# Side-chain replacements in a minibinder designed against a Lactococcus acetyltransferase

Target, an acetyltransferase from Lactococcus: MNIKTILAEHQILETERLILRKFEMSDAPDLFEIWSNPDVTEGTGTNPDVQLDQSKDRIANYFIPEALIVWALENKLNGKMIGFVELHINGDQGELGWMLNQKFWGKGFAPEAASAIQELAFHNLNLNIVTASCNIENTKSSRVMEKLGLKKMANTWAFFHNSYHLSAYYAQTKEDYEANYE

Starting minibinder, 73 residues: MKAKLEVEVSDDGKIRSRMNKNNLYSRLKIPLLAEQIKIVAGNEKKRDEFIESVKEFARGKGIDLTVRFRKRR

The predicted pose of the binder on its target:
Amino acid sequence: MNIKTILAEHQILETERLILRKFEMSDAPDLFEIWSNPDVTEGTGTNPDVQLDQSKDRIANYFIPEALIVWALENKLNGKMIGFVELHINGDQGELGWMLNQKFWGKGFAPEAASAIQELAFHNLNLNIVTASCNIENTKSSRVMEKLGLKKMANTWAFFHNSYHLSAYYAQTKEDYEANYE
Amino acid sequence: MKAKLEVEVSDDGKIRSRMNKNNLYSRLKIPLLAEQIKIVAGNEKKRDEFIESVKEFARGKGIDLTVRFRKRR
């Protein structure tokens, strides 16, 4: 089956506490709360949004057009959009990414959301490798990657804002995922 | 025998590699090396830091990684 067909059949996913769904323009205020926070955007290569319209532009220019590979995280408790998870596919490899509202850090939401996409990647899309990376100092994200069973493979350099930034590069093979899935 | 991954970076910036086992983690390191060497082009300190980190983590996966640079002659 075509990768895009499989993605189109999985645009809505459910976890214990989250609905993973397509972005909507009505998500702009919740996205602005996330993207206006410098503690959240630090190390991502993006600048904080300072106006709501910038967050509307992100939804219109990226999150809606890329709906096959990006999921908004809706909290079942109150309907609030609290973050997103994404999967960038290249050949048989998928790169996970996520961003979570700081108010929801330390409550297990990131690994909950990312594990749903990890399962999609290995089980439904039959990818062979899943990767993720974060700023070397972002211990919260690296711990999420470790909880998912990814292993650190390298320290890597990213170049943005006219300087070099050190990142941690993580990966997991399908075989390792299947050995740990129980 | 341990998996061995040998990587050679030529004067024209092309990467050649050889491995004695087909290991998915070894497969990841060749494109990662190619990308990172391009990103840090001209900065030997950052290049060497990256290479040492990938060698360290390769050893943890049972991969003996060597990287060689060929200069123009």
């Amino acid at each position: 089956m075509n990768i895009k067909t499989i993605l189109a059949e999985h645009q809505i996913l459910e976890t214990e506490r989250l609905i993973l769904r397509k972005f909507e323009m009505s998500d702009a205020p919740d996205l602005f709360e996330i993207w206006s926070n410098p503690d959240v955007t630090e190390g991502t290569g993006t600048n904080p949004d300072v106006q709501l319209d910038q967050s509307k532009d992100r939804i219109a220019n990226y999150f809606i057009p890329e709906a096959l590979i990006v999921w908004a995280l809706e909290n079942k408790l109150n309907g609030k959009m609290i973050g997103f998870v994404e999967l960038h596919i290249n050949g048989d490899q998928g790169e996970l990414g996520w961003m979570l509202n700081q108010k929801f850090w330390g409550k297990g939401f990131a690994p909950e959301a990312a594990s749903a996409i990890q399962e999609l990647a290995f089980h439904n899309l039959n990818l062979n490798i899943v990767t993720a990376s974060c700023n070397i100092e972002n211990t919260k994200s690296s711990r999420v990657m470790e909880k998912l069973g990814l292993k650190k493979m390298a320290n890597t350099w990213a170049f943005f804002h006219n300087s070099y930034h050190l990142s941690a590069y993580y990966a997991q093979t399908k075989e390792d995922y299947e050995a740990n899935y129980e | 025998m341990k998996a061995k991954l040998e990587v050679e970076v030529s004067d024209d910036g092309k990467i050649r590699s050889r491995m004695n086992k087909n290991n998915l983690y070894s497969r990841l390191k060749i494109p990662l090396l190619a990308e990172q060497i391009k990103i840090v082009a001209g900065n030997e300190k950052k290049r060497d830091e990256f290479i040492e980190s990938v060698k360290e983590f390769a050893r943890g996966k049972g991969i003996d990684l060597t990287v060689r640079f060929r200069k123009r002659r």

The site lay mainly on the target's β-strands, taking in Ile129, the stretch from Lys152 to Trp157, Tyr164, Tyr169 and Thr173, with Asp92 in a loop and Asp176 in a helix. The starting binder met it with two helices. Helix 1 ran from Leu24 and Tyr25, beside target Thr173, to Ile39 and Val40, against target Trp157. Helix 2 returned from Lys46 to Phe57 along target residues 157 to 152. Throughout, residues numbered 73 or below belong to the binder, and all higher numbers to the target.

All structures were predicted, and changes in binding were judged by a computed score for the interface rather than by experiment. Each design was made from, and compared with, the best one so far, termed the current lead.

## Y25N, L32S and K46R

The design combining Y25N, L32S and K46R was far inferior to the starting binder by the score. It could not be placed confidently on the target. In helix 1, Tyr25 had lain against target Met153 and Thr173 and hydrogen-bonded to Asp176, while Leu32 had covered Thr156 and Tyr169. Lys46 in helix 2 had contacted Trp157 and Tyr164. The small, polar asparagine and serine probably left these surfaces poorly covered, although the three effects could not be separated.

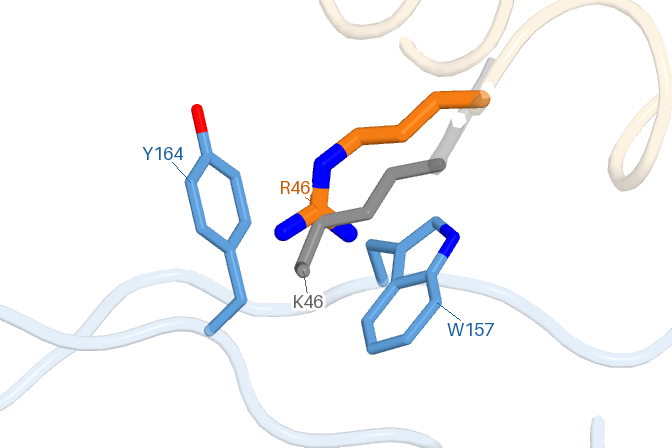
K46R beside target Trp157 and Tyr164, with the variant laid onto the earlier pose, the old side chain in gray, the new one in orange and target residues in blue. Here and below, any dashes link polar atoms that lie close in one sampled model; only those that persist from model to model count as bonds in the text.

## Y25L, Q36Y and E49Q

Together, Y25L, Q36Y and E49Q gave a design that scored far below the current lead. Its position on the target was again uncertain. Leucine lacked the hydroxyl with which Tyr25 could reach target Asp176. Gln36, in helix 1, had rested on Thr156 and Trp157 and hydrogen-bonded to the Trp157 backbone, an arrangement that a rigid tyrosine ring might not reproduce. Glu49 of helix 2 had also touched Trp157, but its replacement was milder, preserving shape while removing charge.

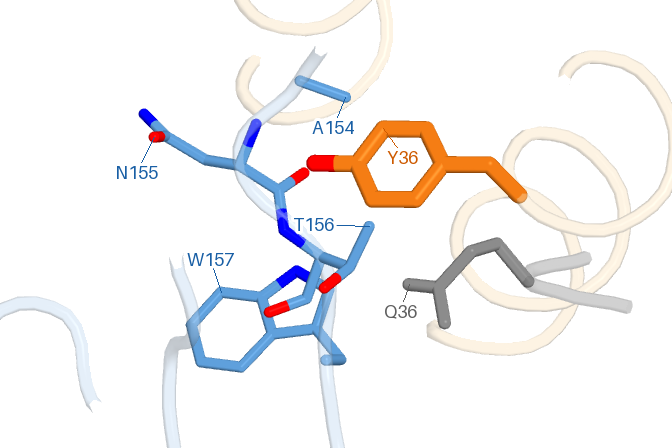
Q36Y near target Ala154 to Trp157, with the variant laid onto the earlier pose.

## P31E

The single replacement P31E was markedly inferior by the score. Pro31 sat in helix 1 without any persistent target contact, yet the glutamate variant yielded no reliable complex, so lost contacts did not explain the result. Proline can bend a helix and may have set the course of this one. Alternatively, a negative charge may have been unwelcome here.

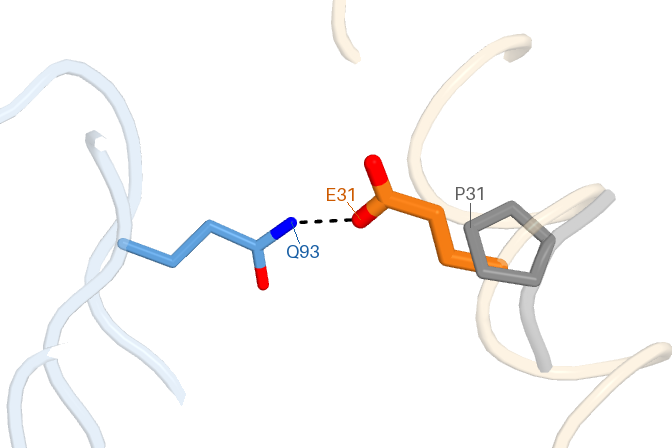
P31E near target Gln93.

## L24P

With L24P, the score was essentially unchanged. Leu24 had packed against target Thr173, which proline only grazed. Proline is often accommodated near the start of a helix, and the full leucine contact appeared dispensable. The starting binder remained the current lead.

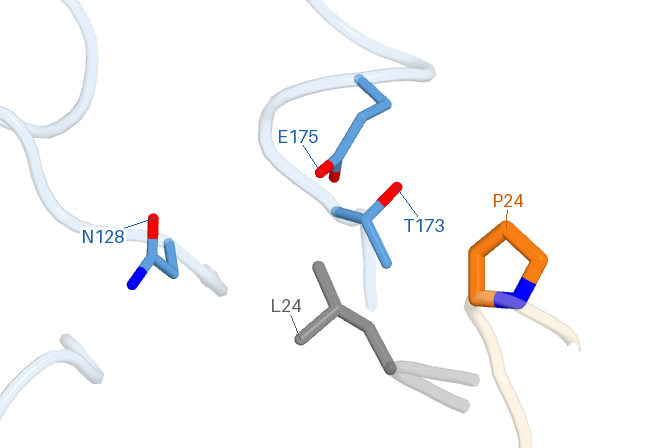
L24P with target Asn128, Thr173 and Glu175.

## K61E

The K61E design was superior by the score and became the current lead. Lys61, in helix 2, had made only glancing contact with target Lys151, whereas Glu61 settled against Met153. Reversing the charge may have relieved repulsion from target Lys151 and Lys152, letting this part of the helix sit more comfortably. The new contact itself was one of packing, and no salt bridge was seen.

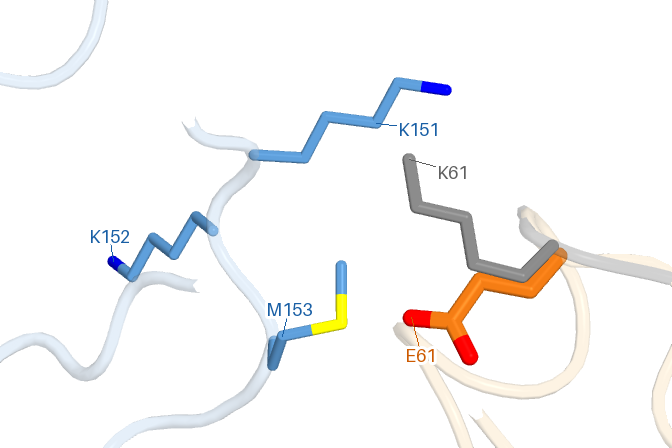
K61E with target Lys151, Lys152 and Met153.

## K46L

K46L also proved superior by the score and was carried forward alongside Glu61. Like lysine, Leu46 packed against target Trp157 and Tyr164 and kept a backbone hydrogen bond to Trp157. Binder Glu49 also regained a contact with Trp157 seen in the starting design. Since position 46 retained the same partners, the benefit plausibly came from their chemistry: leucine could cover the two aromatic rings without bringing a charge into a partly buried space.

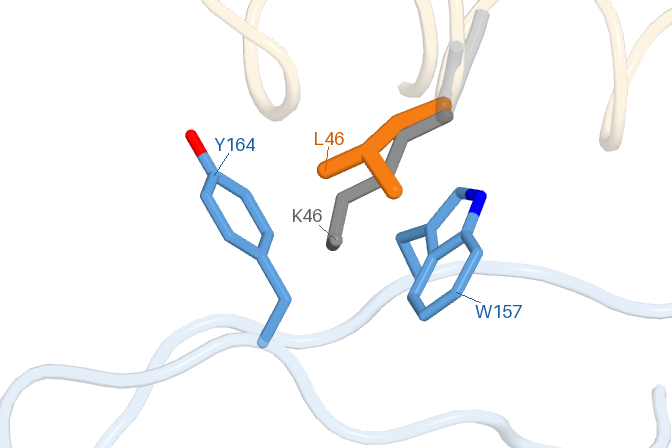
K46L against target Trp157 and Tyr164.

## R72K

The score did not distinguish R72K from the current lead, and the replacement was not kept. Neither arginine nor lysine made lasting target contact from this loop near the binder's C-terminus, and the positive charge was conserved.

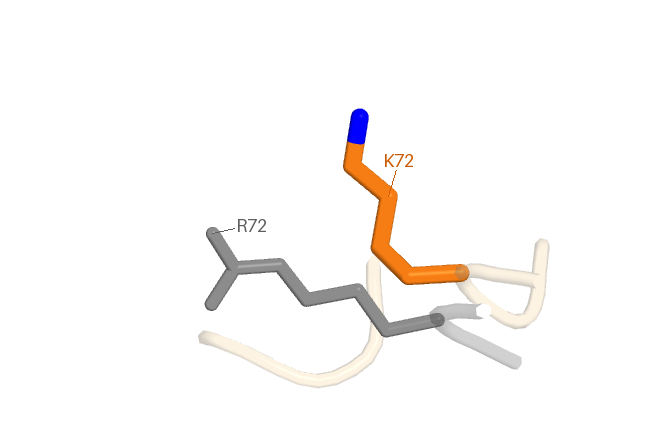
R72K, with no target residue near enough to be drawn.

## K29I, Q36T and L46V

A design bearing K29I, Q36T and L46V was greatly inferior by the score. Position 29 in helix 1 merely brushed target Met153 before and after. Thr36 lost the hydrogen bond to the Trp157 backbone and scarcely reached Thr156 or Trp157. Val46 still touched Trp157 but lost both its backbone hydrogen bond and its contact with Tyr164.

Other contacts shifted. Binder Leu28 gained Met153, Ile39 packed on Tyr164 and Phe50 moved from Thr156 to Ala154, while Tyr25 left Met153 and Glu49 left Trp157. The shorter side chains at 36 and 46 probably loosened the hold around Trp157, and all three new residues were β-branched, which tends to disfavor helices.

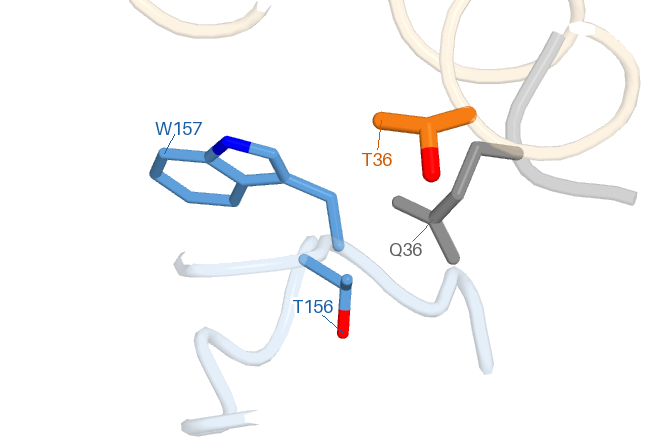
Q36T beside target Thr156 and Trp157.

## L24H, V40Y and E61D

Combining L24H, V40Y and E61D left the design far inferior to the current lead by the score. Several polar contacts nevertheless appeared. His24 hydrogen-bonded to target Thr173, though it lost the contact with Ile129 that Leu24 made in the current lead. Asp61 exchanged packing on Met153 for a salt bridge to Lys151, and binder Arg27 paired with Glu175.

Tyr40 stayed against Trp157 but replaced the backbone hydrogen bond from Val40 to Tyr164 with a bond to the Trp157 backbone. Meanwhile, Gln36 lost both its packing and its hydrogen bond with Trp157, and Tyr25 lost a bond to the Thr173 backbone. The bulky Tyr40 may have displaced Gln36. Whatever the cause, the added polar contacts did not compensate.

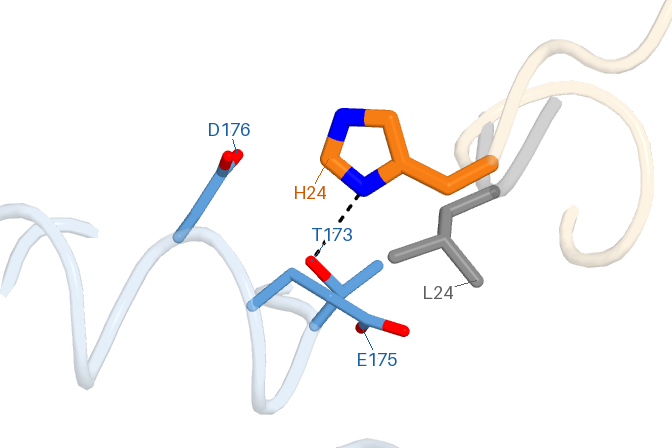
L24H with target Thr173, Glu175 and Asp176, with the old binder laid onto the new pose.

## R27K, Q36D and V40I

The helix 1 replacements R27K, Q36D and V40I produced a design that fell far short of the current lead by the score. No dependable pose was obtained. Arg27 had been only marginally in contact with target Asp92 in the current lead, and isoleucine was a modest enlargement of Val40 against Trp157. Q36D seemed the likeliest cause, since aspartate is shorter than glutamine, charged, and unable to donate a side-chain hydrogen bond to the target backbone. It was not tested alone.

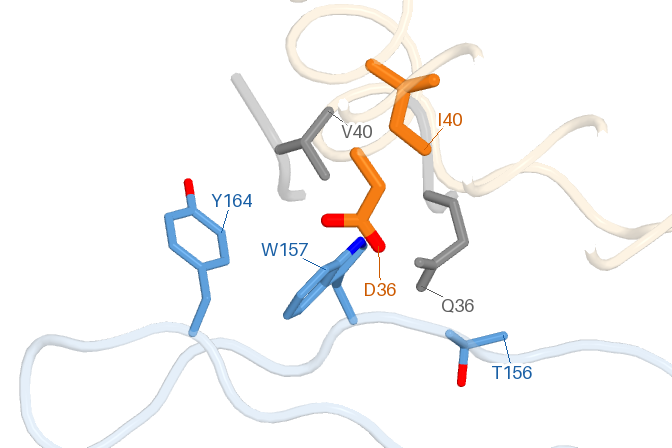
Q36D and V40I near target Thr156, Trp157 and Tyr164, with the variant laid onto the earlier pose.

## R27K, I39T and E61K

By the score, the design with R27K, I39T and E61K was substantially inferior. Lys27 lost even the slight contact with target Asp92. Thr39 kept the backbone hydrogen bond to Tyr164 but no longer packed on Trp157 as isoleucine had. Lys61 left Met153, and binder Val54 lost its contact with Ala154. The design thus undid an earlier favorable replacement while reducing the nonpolar cover on Trp157, and both changes may have contributed.

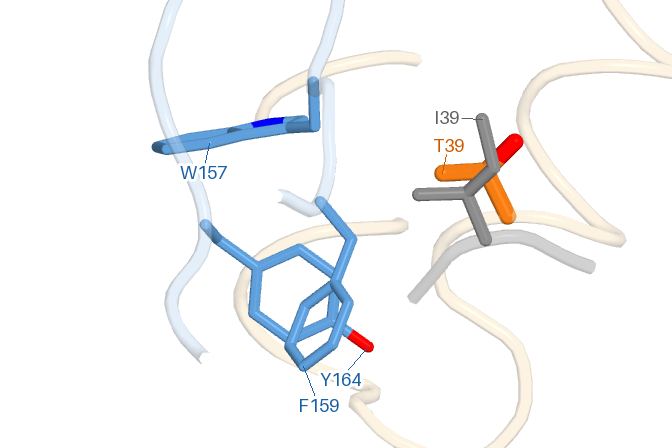
I39T with target Trp157, Phe159 and Tyr164.

## L24M

L24M scored on a par with the current lead and was not retained. Methionine preserved the contacts with target Ile129 and Thr173 and extended to Asn128. As with the earlier proline, changing the amount of contact at this position made little difference.

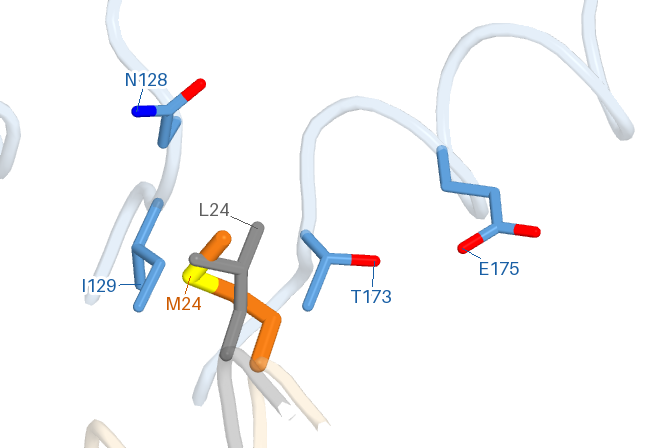
L24M with target Asn128, Ile129, Thr173 and Glu175.

## L24P, L28M and R73Q

The combination of L24P, L28M and R73Q was superior by the score, and all three entered the current lead. Pro24 maintained packing on target Ile129 and Thr173. Met28, in helix 1, kept the contacts of leucine with Ile129 and Tyr169 and additionally reached Ala171. The terminal residue 73 had no stable target contact in either form.

A longer, flexible methionine filling this hydrophobic patch was a plausible explanation, particularly as L24P alone had been neutral in the starting binder. However, L28M was never isolated, so the gain could be assigned only to the set.

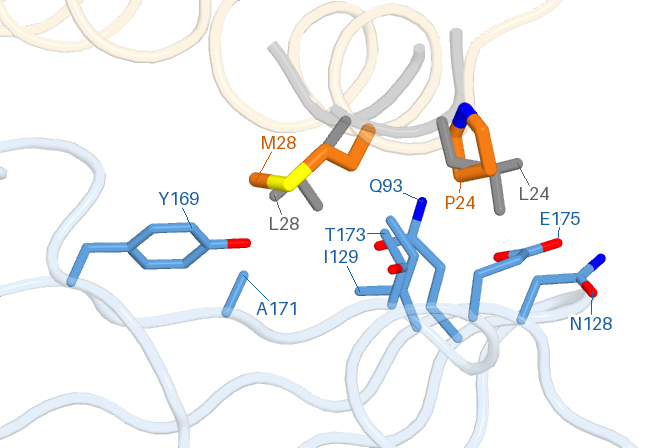
L28M and L24P with target residues including Ile129, Tyr169, Ala171 and Thr173.

## Y25Q

On its own, Y25Q made the design far inferior by the score. The complex could no longer be modelled with confidence. In the current lead, Tyr25 had packed against target Met153, Ala171, Gln172, Thr173 and Asp176, with hydrogen bonds to the Thr173 backbone and to Asp176. Glutamine can form hydrogen bonds but has no broad aromatic face. Together with the earlier asparagine and leucine variants, this suggested that the pocket favored a ring and a polar tip in the same side chain.

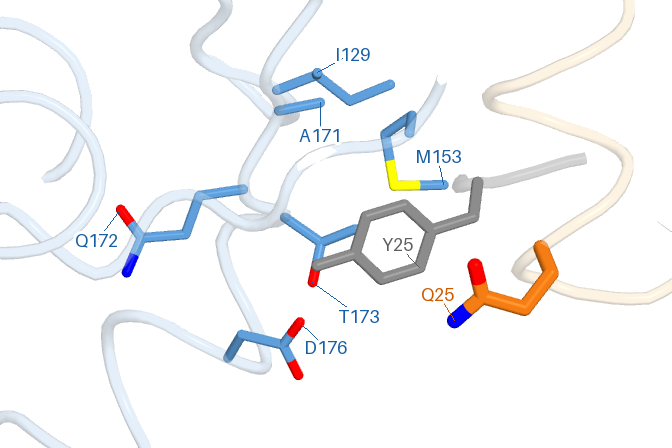
Y25Q among target residues including Met153, Ala171, Thr173 and Asp176.

## S53A

S53A was likewise much inferior to the current lead by the score. Ser53, in helix 2, had sat against target Asn155 and hydrogen-bonded to its backbone, and the alanine variant had no well-defined placement. Alanine suits helices and differs from serine only by the missing hydroxyl, which pointed to that hydrogen bond as an important link between helix 2 and the target strand.

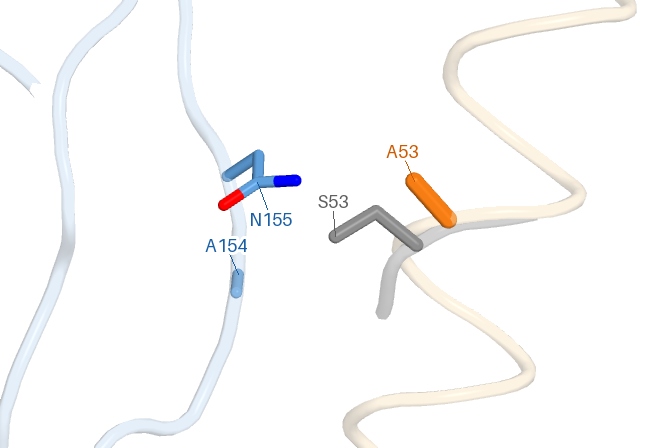
S53A beside target Ala154 and Asn155, with the variant laid onto the earlier pose.

## S10T, M28L and P31E

Introducing S10T, M28L and P31E lowered the design far below the current lead by the score. Its binding mode was unresolved. Ser10, in the binder's first strand, had had no regular target contact. M28L restored the leucine that had not reached target Ala171, and Pro31 had only skimmed Gln93. Because P31E alone had been strongly detrimental, it may have sufficed here, leaving the effect of the other two replacements unknown.

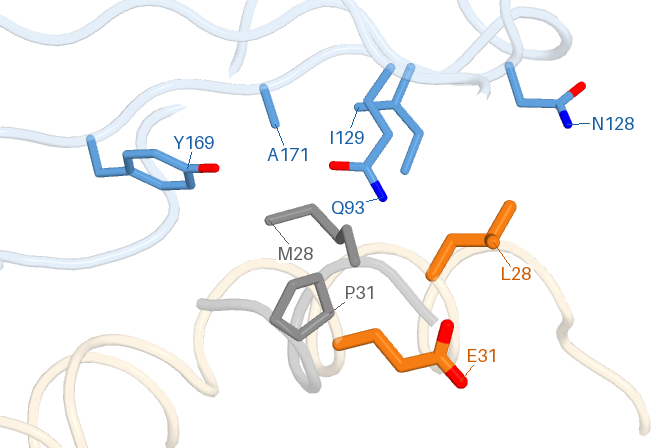
M28L and P31E with target Gln93, Asn128, Ile129, Tyr169 and Ala171.

## R70K

R70K was equivalent to the current lead by the score and was not adopted. Position 70, in the binder's third strand, stayed out of steady contact with the target and remained positively charged.

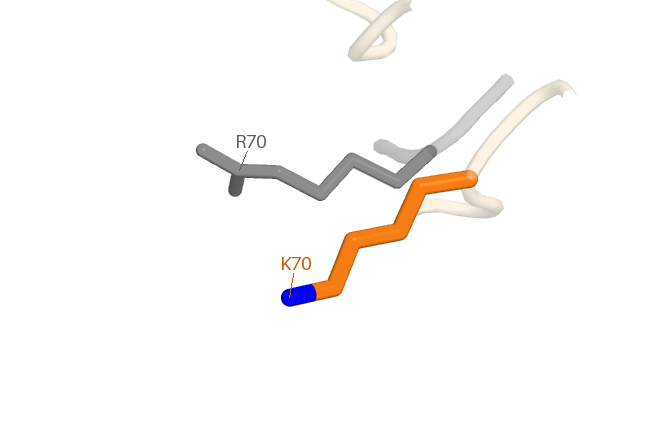
R70K, with no target residue within drawing distance.

## Final design and preferences of the site

The best design overall had the following sequence: MKAKLEVEVSDDGKIRSRMNKNNPYSRMKIPLLAEQIKIVAGNEKLRDEFIESVKEFARGEGIDLTVRFRKRQ

It carried L24P, L28M, K46L, K61E and R73Q, was far superior to the starting binder by the score, and had a confidently predicted interface.

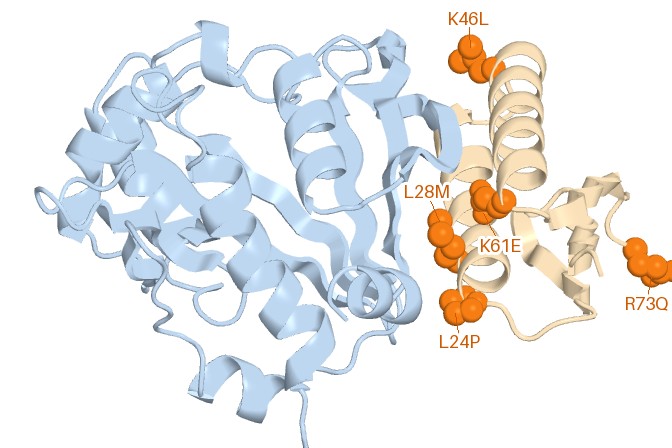
The final complex, with the target in pale blue, the binder in pale orange and side chains that differ from the start as orange spheres.

The predictions favored a binder anchored at both ends of the site. At one end, Tyr25 supplied an aromatic ring against target Met153 and Thr173 and hydrogen bonds to Thr173 and Asp176. Beside it, nonpolar residues covered Ile129 and Tyr169, with methionine at 28 and leucine at 32 in the best design. Position 24 accepted leucine, methionine or proline.

At the other end, the predictions favored enclosing target Trp157 with Ile39, Val40 and Leu46, with Gln36 bonding to its backbone. Between the ends, they favored a small hydroxyl-bearing residue at 53 for the Asn155 backbone, and glutamate over lysine at 61, near the target's lysines. Phe50, Val54 and Phe57 lined this stretch but were never varied.

The clearest changes to avoid were loss of the Tyr25 ring, loss of the Ser53 hydroxyl, and glutamate in place of Pro31. Shorter side chains at 36, 39 or 46 and tyrosine at 36 or 40 also accompanied much poorer predicted binding, although only in combination with other replacements. Conservative changes away from the interface offered no predicted benefit, and extra polar contacts did not rescue a design that had lost part of its hold on Trp157.